# Nanobody variants against an Lcl C-terminal domain-containing protein

Target, an Lcl C-terminal domain-containing protein from Alteromonadaceae: MLNTALLCVVGFVSAVNAQQFCLSTAPISAPEENFLTLDNGQLLHLSTNLIWMRCAIGQEWVGESCTGEAEPYTWKQALELSVGYQFNASSNWRLPNIKELSSITERSCTRPSINTDLFPATPPDDFWTSTPSLTDAERAWVVAFFNSSNSIKEKSRTVFVRLVRTALPAERDID

Starting nanobody, numbered sequentially along the chain: DVQLQASGGGSVQAGGSLRLSCVASQNLSPNIPMGWYRQVPGSQRERVALILALLQIYAGSVEGRFTISRDNAKNSIYLQMNNLKPEDSAVYYCRAQIDRFYWGQGTQVTVSS

Predicted structure:
């Protein structure tokens, strides 16, 4: 039928580049049981004692999801965000280093390479780390949440930001 | 609950200036991120300027022309808009982030050729 074929063509074009894909036979690299959900869009990563914002900067935690568009920043701006940034009565938020940010990638998935039940609406794109390039003073490391790859980018580029904080002693091992 | 009141919009010729104001209904910490966003009908809101402690960030299209500032004693932020262009015409909203996003009412800016 003409109408069915038309709908299939439109749907096919729209769906090709939009969906997360996870390989069910690949090892899980950021298992859900290692995270404890906290109030107001925070997660405690039990194995690292780090507390993560569930939303990228620019998005808002509403209704157990991240709404709105993530906002991009230069490397200098991303580092400066941690100075005085206040969220959920905490002011010790900071840009993660490359090891910390890599610890939340889900390498069994792409587009984005993160558990989207834990980190909803994560852009499948580059995120800054606080780790500078040792070989190029004008560049710093990103994690690409398209596929979990690491690369260096010019510090003047704008890419996305997810903030982290070290859990206080009173916050560890409890809700 | 925090309420934000935006004002200062209006009509101006290209090359002119306007100053927007946003007043919070209660005292806010100077470390609360606040900013100005604008929206043209049929488009998403876009960030124009953000102020956070030592950080002032501008959209590339307004850098050098717009200045965001904060007066903590008055619980207010301002957007000084100089050398206005027709492309700056939009509804401007202020935003504060505390536990969630709080938005002011929009104020219309119209720049004629």
């Amino acid at each position: 039928m003409l109408n069915t074929a038309l709908l299939c063509v439109v749907g096919f074009v729209s769906a090709v580049n939009a969906q997360q894909f996870c390989l069910s036979t690949a090892p899980i690299s950021a298992p859900e049981e290692n995270f404890l959900t906290l109030d107001n869009g925070q997660l405690l990563h039990l194995s690292t004692n780090l507390i993560w914002m569930r939303c990228a900067i620019g998005q808002e935690w509403v209704g157990e999801s991240c709404t709105g568009e993530a906002e991009p920043y230069t490397w200098k701006q991303a580092l400066e965000l941690s100075v005085g940034y206040q969220f959920n009565a905490s002011s010790n938020w900071r840009l993660p280093n490359i090891k910390e940010l890599s610890s939340i990638t889900e390498r069994s998935c792409t587009r984005p390479s993160i558990n989207t039940d834990l980190f909803p609406a994560t852009p499948p794109d580059d995120f800054w780390t606080s780790t500078p390039s040792l070989t190029d003073a004008e560049r710093a490391w990103v994690v690409a949440f398209f596929n979990s790859s690491n690369s260096i980018k010019e510090k003047s580029r704008t890419v996305f930001v997810r903030l982290v904080r070290t859990a206080l002693p009173a916050e560890r091992d409890i809700d | 609950d925090v309420q934000l009141q935006a004002s200062g919009g209006g009509s101006v010729q290209a090359g002119g200036s306007l100053r927007l104001s946003c007043v919070a209904s209660q005292n806010l910490s100077p470390n609360i991120p606040m900013g100005w966003y604008r929206q043209v009908p049929g488009s998403q809101r876009e960030r124009v300027a953000l102020i956070l402690a030592l950080l002032q960030i501008y959209a590339g299209s307004v850098e050098g022309r717009f200045t965001i500032s904060r007066d903590n004693a008055k619980n207010s932020i301002y957007l000084q808009m100089n050398n206005l262009k027709p492309e700056d015409s939009a509804v401007y909203y202020c935003r504060a982030q505390i536990d969630r996003f709080y938005w002011g009412q929009g104020t219309q800016v119209t720049v004629s050729s």

All structures and effects on binding are computed, and none has been confirmed by experiment.

## 1. I98T

Binder I98, in CDR3, grazes target Q86, F87 and N88. With I98T, predicted binding improves over the starting design, and the variant becomes the running best. Threonine keeps only a light touch on F87. A smaller, polar side chain may suit this partly polar loop, although the contacts offer no clear explanation.

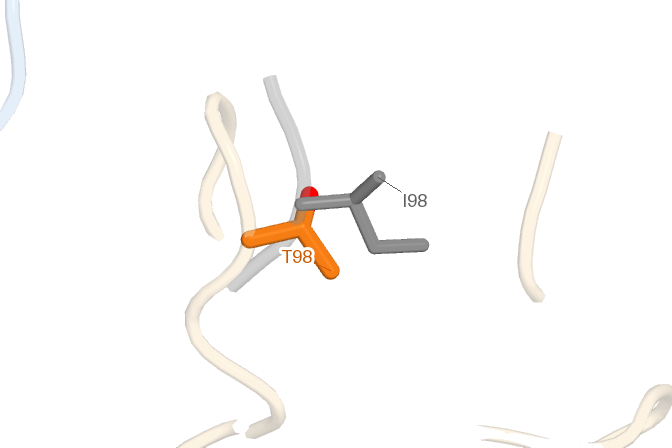
I98T has no target residue close enough to draw; close-ups show old side chains in gray, new ones in orange and target residues in blue. Here and below, any dashes link polar atoms that lie close in one sampled model; some don't hold up in repeat predictions, and the text doesn't count them.

## 2. R95E

Binder R95, in CDR3, forms a salt bridge with target E71. R95E is a heavy loss for predicted binding and is discarded. The variant cannot be placed reliably on the target, probably because the charge reversal replaces attraction to E71 with repulsion.

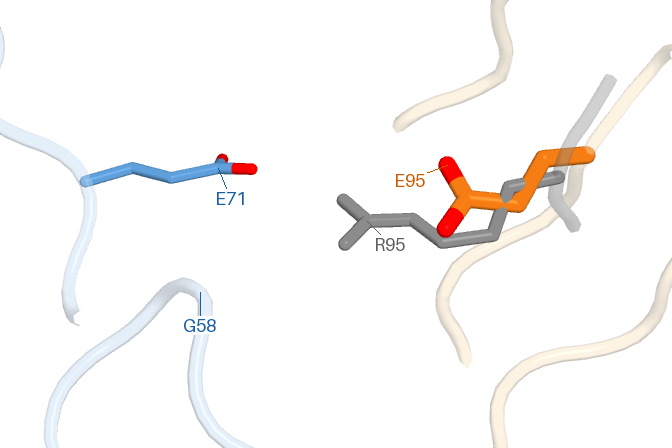
R95E is shown with target G58 and E71.

## 3. L50M

Binder L50, in CDR2, rests against target Y73. With L50M in place, the target is predicted to be engaged better than by the running best, and the mutation is kept. Methionine only brushes target Y73 and L81, and binder R47 loses its packing against target E71. The contacts do not account for the gain.

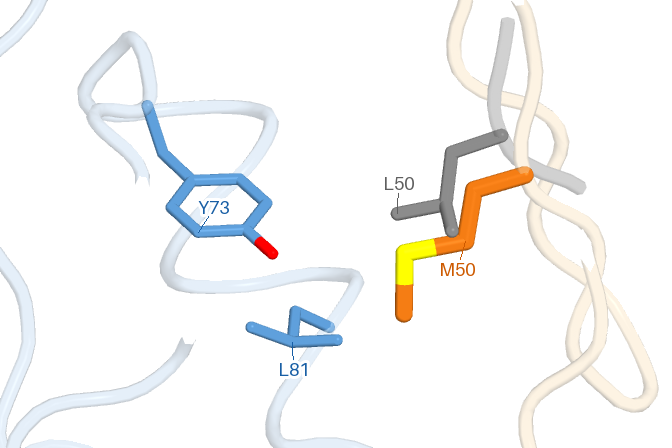
L50M is shown with target Y73 and L81.

## 4. N31G and L55V

Binder N31, in CDR1, lightly contacts target G84 and Q86, while L55, in CDR2, lies against target helix residues E80 and L81. Against the running best, the pair is predicted to yield a better binder, and both mutations are carried forward.

G31 forms a backbone-to-backbone hydrogen bond with target Q86, and V55 contacts target E80 and V83. Binder L52 trades target L81 for Y85, L54 meets target V83, and the backbone of binder Y58 hydrogen-bonds to target Q77. Smaller side chains may let both loops settle closer, but their contributions cannot be separated.

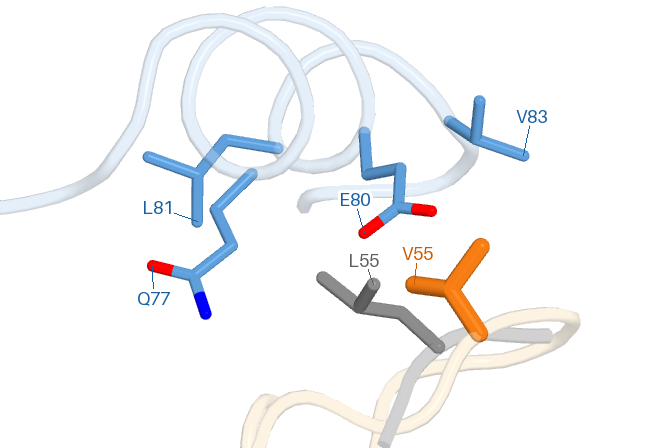
L55V is shown with target Q77, E80, L81 and V83.

## 5. S29Q and I57T

Binder S29, in CDR1, hydrogen-bonds to target Q86, and I57, in CDR2, sits against target Q77 and L81. With S29Q and I57T, the nanobody is expected to bind much less strongly, so neither is kept. No dependable binding arrangement emerges. Either added length at 29 or lost hydrophobic surface at 57 could be responsible.

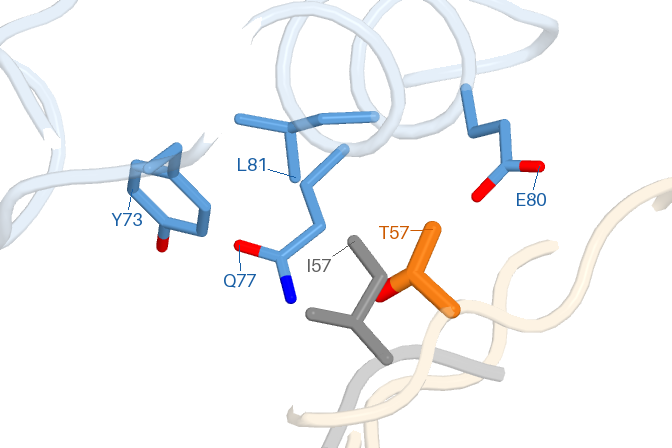
I57T is shown with target Y73, Q77, E80 and L81.

## 6. L54I and I57A

In CDR2, binder L54 contacts target V83, and I57 contacts target Q77 and L81. By the model's reckoning, the L54I/I57A variant is a far weaker binder than the running best, which stands.

I54 makes no consistent contact, and A57 just reaches target Q77. The nanobody repositions: L52 gains target L81, V55 trades target V83 for Q77, and Y58 loses its backbone bond to Q77. Reduced hydrophobic coverage is a plausible cause, though neither mutation is isolated.

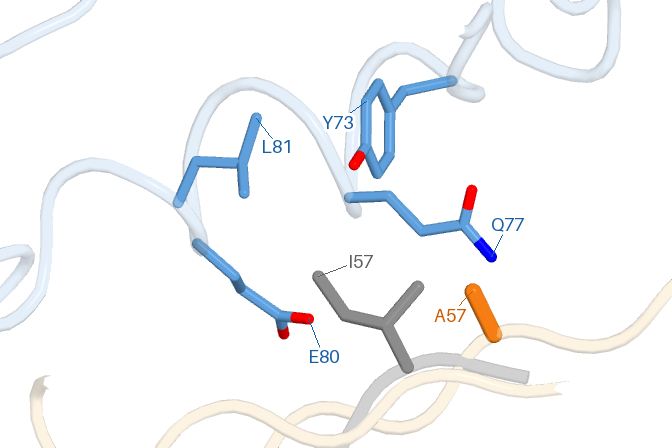
I57A is shown with target Y73, Q77, E80 and L81.

## 7. L52E and L54A

Binder L52 and L54, both in CDR2, lean on target Y85 and V83, respectively. With L52E and L54A, predicted binding deteriorates versus the running best, and the pair is dropped. E52 still contacts Y85 and adds a hydrogen bond to its backbone, but A54 has no persistent partner. The new bond may not repay the lost V83 contact or the cost of placing a charge on a largely nonpolar patch.

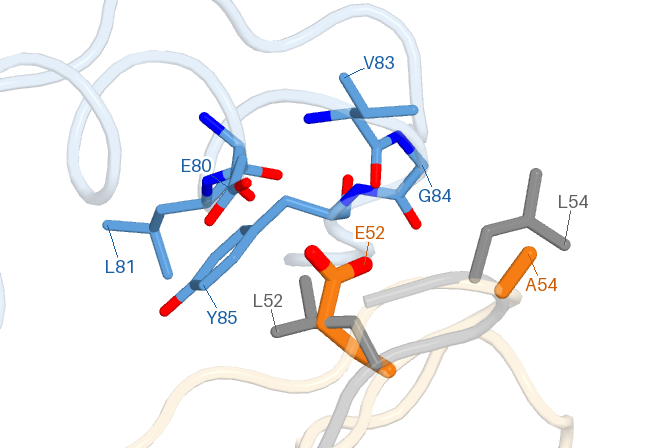
L52E and L54A are shown with target E80, L81, V83, G84 and Y85.

## 8. I32F and R95G

Binder I32, in CDR1, lies against target Q86, and R95 pairs with target E71. Together, I32F and R95G count as a major loss for predicted binding and are rejected. The model finds no trustworthy placement. As with R95E, removal of the salt bridge is a likely cause, although the bulkier F32 may also contribute.

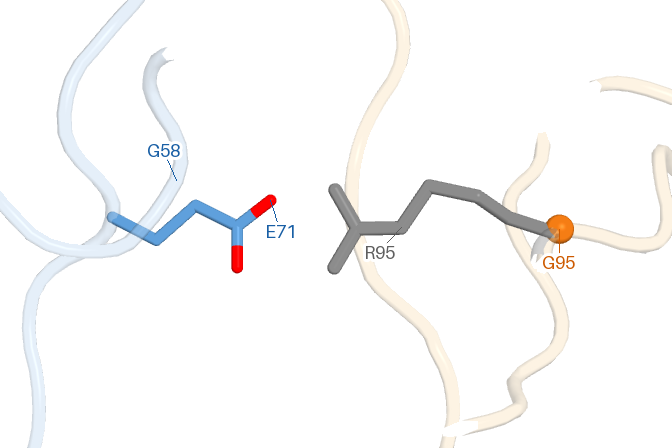
R95G is shown with target G58 and E71, with the variant laid onto the earlier design's pose.

## 9. L52I and Q97E

Binder L52 contacts target Y85, and Q97, in CDR3, hydrogen-bonds to the same tyrosine. With L52I and Q97E in place, the target is predicted to be engaged about as well as by the running best, which is retained. I52 contacts target L81 and Y85, and E97 preserves the hydrogen bond, while binder L54 loses target V83. Both replacements appear to do their predecessors' jobs, although opposing effects could be cancelling.

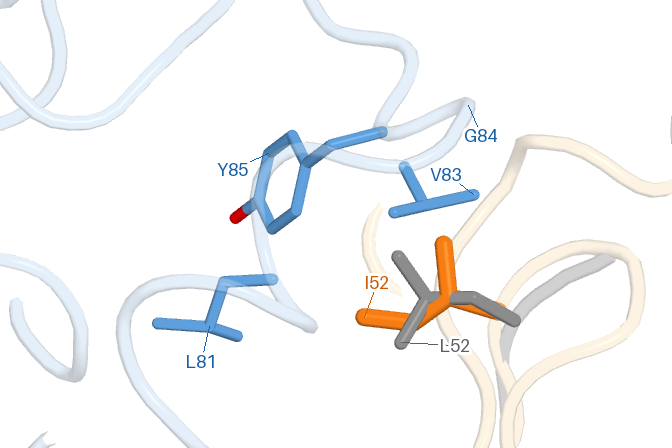
L52I is shown with target L81, V83, G84 and Y85.

## 10. G31L

Binder G31 shares a backbone hydrogen bond with target Q86. Against the running best, G31L is predicted to yield a poorer binder and is not adopted. Leucine lies against Q86 in place of that bond, and binder S29 also loses its bond to Q86. Binder L52 gains target L81, while V55 loses target V83. The added bulk probably hinders the close approach of CDR1.

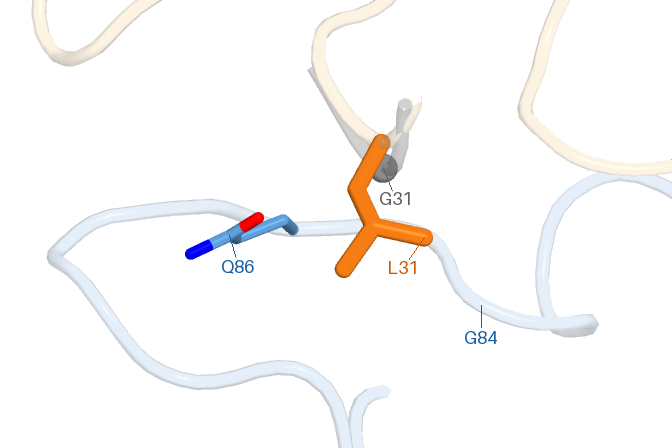
G31L is shown with target G84 and Q86.

## 11. I32T

Binder I32 rests against target Q86. With I32T, the nanobody is expected to bind more strongly, and this variant becomes the running best.

The binder moves on the target, leaving T32 in faint contact with target G84. Binder S29 and G31 lose their bonds to target Q86, and R47 loses its bond to target Y73. In exchange, S29 bonds to the target G84 backbone, while binder L52 and A53 gain target L81 and V83, respectively. The benefit seems to come from this rearrangement rather than from threonine's own contact.

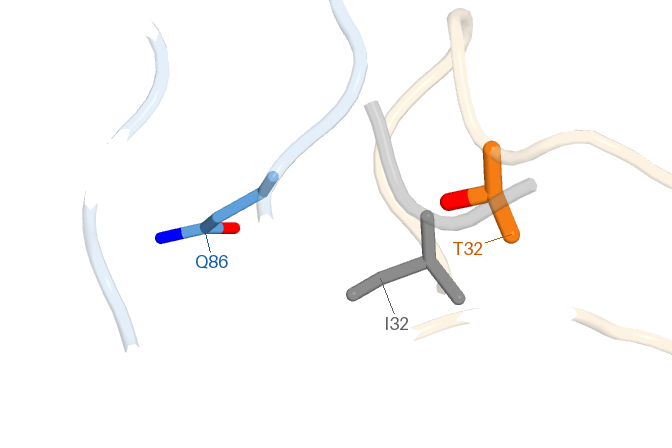
I32T is shown with target Q86.

## 12. S29M and I57T

Binder S29 now bonds to the backbone of target G84, and I57 contacts target Y73 and Q77. By the model's reckoning, the S29M/I57T variant is a much weaker binder than the running best, and it is set aside.

M29 lies against target Q86 without a hydrogen bond, and T57 retains only Q77. Binder Y37 loses its packing against target E71, and T98 loses a backbone bond to target Y85. Losing either the serine hydroxyl or the Y73 contact could explain the decline.

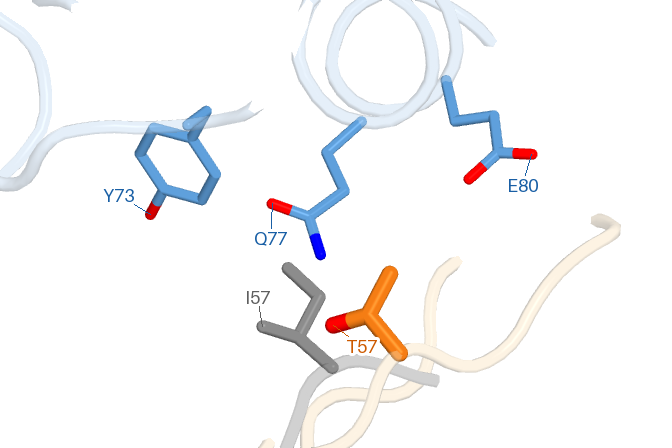
I57T is shown with target Y73, Q77 and E80.

## 13. G31Q and D99N

Binder G31 skims target V83, G84 and Y85, while D99, in CDR3, contacts target F87 and N88. With G31Q and D99N, predicted binding deteriorates sharply versus the running best, so neither is retained.

Q31 meets target Q86, and N99 hydrogen-bonds to the side chain and backbone of target N88. As the nanobody shifts, R47 regains target Y73 and I57 gains target L81, but S29, A53 and L54 lose target G84, V83 and E80, respectively. Bulk at 31 is a suspect, given G31L, but D99N may share responsibility.

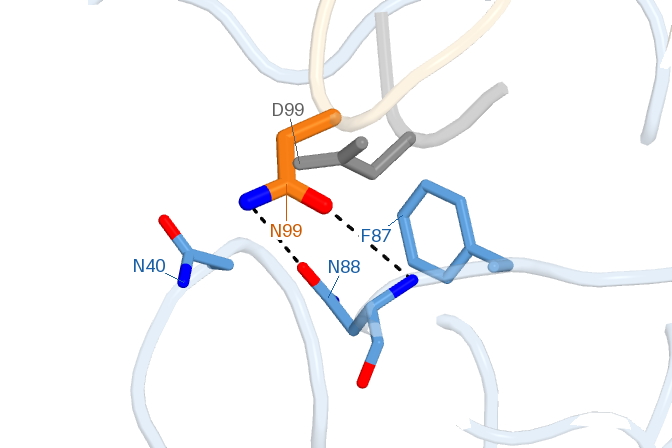
D99N is shown with target N40, F87 and N88.

## 14. T32I and L52F

Binder T32 grazes target G84, and L52 contacts target E80 and L81. T32I with L52F is a win for predicted binding, and both enter the running best.

F52 spans target E80, L81, G84 and Y85. I32 again contacts target Q86, and the bonds from binder S29 and G31 to Q86 return. Framework Q44 gains target E69, while the S29, A53 and L54 contacts with target G84, V83 and E80 disappear. Because T32I is a reversion, this design differs from variant 4 only by L52F. Its advantage over that design likely reflects the aromatic ring's broader coverage.

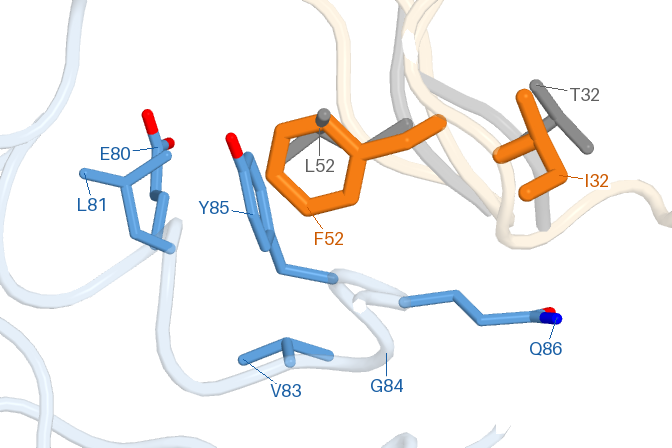
L52F and T32I are shown with target E80, L81, V83, G84, Y85 and Q86, with the old binder laid onto the new pose.

## 15. F52L and F101M

Binder F52 covers target E80, L81, G84 and Y85. F101, in CDR3, lies along target G58, Q59 and E60, with a backbone bond to E60. With F52L and F101M in place, the target is predicted to be engaged far worse than by the running best, which stays.

L52 retains only Y85, and M101 keeps only its bond and packing with E60. Binder Q44 and A53 lose target E69 and G84, respectively. Both footprints shrink, so the loss of either ring may contribute.

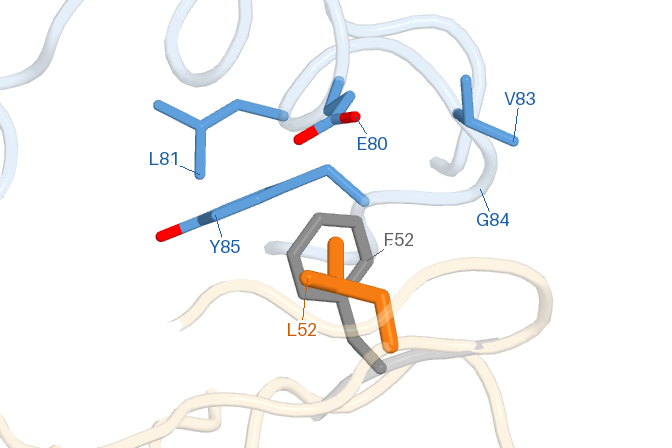
F52L is shown with target E80, L81, V83, G84 and Y85.

## 16. S29W

Binder S29 hydrogen-bonds to target Q86. Against the running best, S29W is predicted to yield a far poorer binder and is rejected. Tryptophan lies against Q86 without that bond, binder G31 and I32 lose their Q86 interactions, and A53 loses target G84. The large ring probably crowds CDR1, consistent with the declines in the variants carrying Q29 or M29.

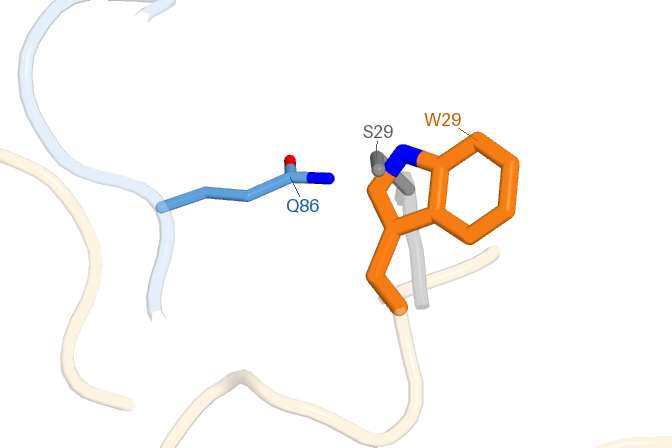
S29W is shown with target Q86.

## Final design and target preferences

Variant 14 is the overall best, carrying N31G, L50M, L52F, L55V and I98T. Its interface is modelled with confidence, and its predicted binding is far better than that of the starting design.

Final sequence: DVQLQASGGGSVQAGGSLRLSCVASQNLSPGIPMGWYRQVPGSQRERVAMIFALVQIYAGSVEGRFTISRDNAKNSIYLQMNNLKPEDSAVYYCRAQTDRFYWGQGTQVTVSS

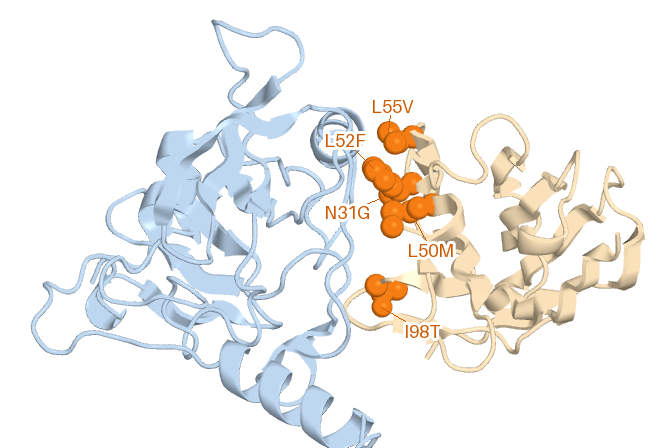
The final complex shows the target in pale blue, the binder in pale orange and the side chains that differ from the start as orange spheres.

The predictions favor a positive charge at binder position 95, facing target E71. Framework Y37 and R47 also engage E71, and binder R100 forms a salt bridge with target E60, although these positions were not varied.

Along the target helix and the loop after it, the predictions favor hydrophobic binder residues: aromatic F52 over target E80, L81, G84 and Y85, with M50 and V55 nearby. Paired mutations also suggest keeping I57 against target Y73 and Q77, and F101 against target G58 to E60.

Near target Q86, the favored binder residues are a small hydrogen-bonding serine at 29 and glycine at 31. Position 32 accommodates isoleucine or threonine, position 97 can bond to target Y85 as glutamine or glutamate, and threonine is preferred to isoleucine at 98. The predictions argue against losing R95 or adding bulk at 29 or 31 and, less directly, against shrinking 57 or placing a negative charge at 52.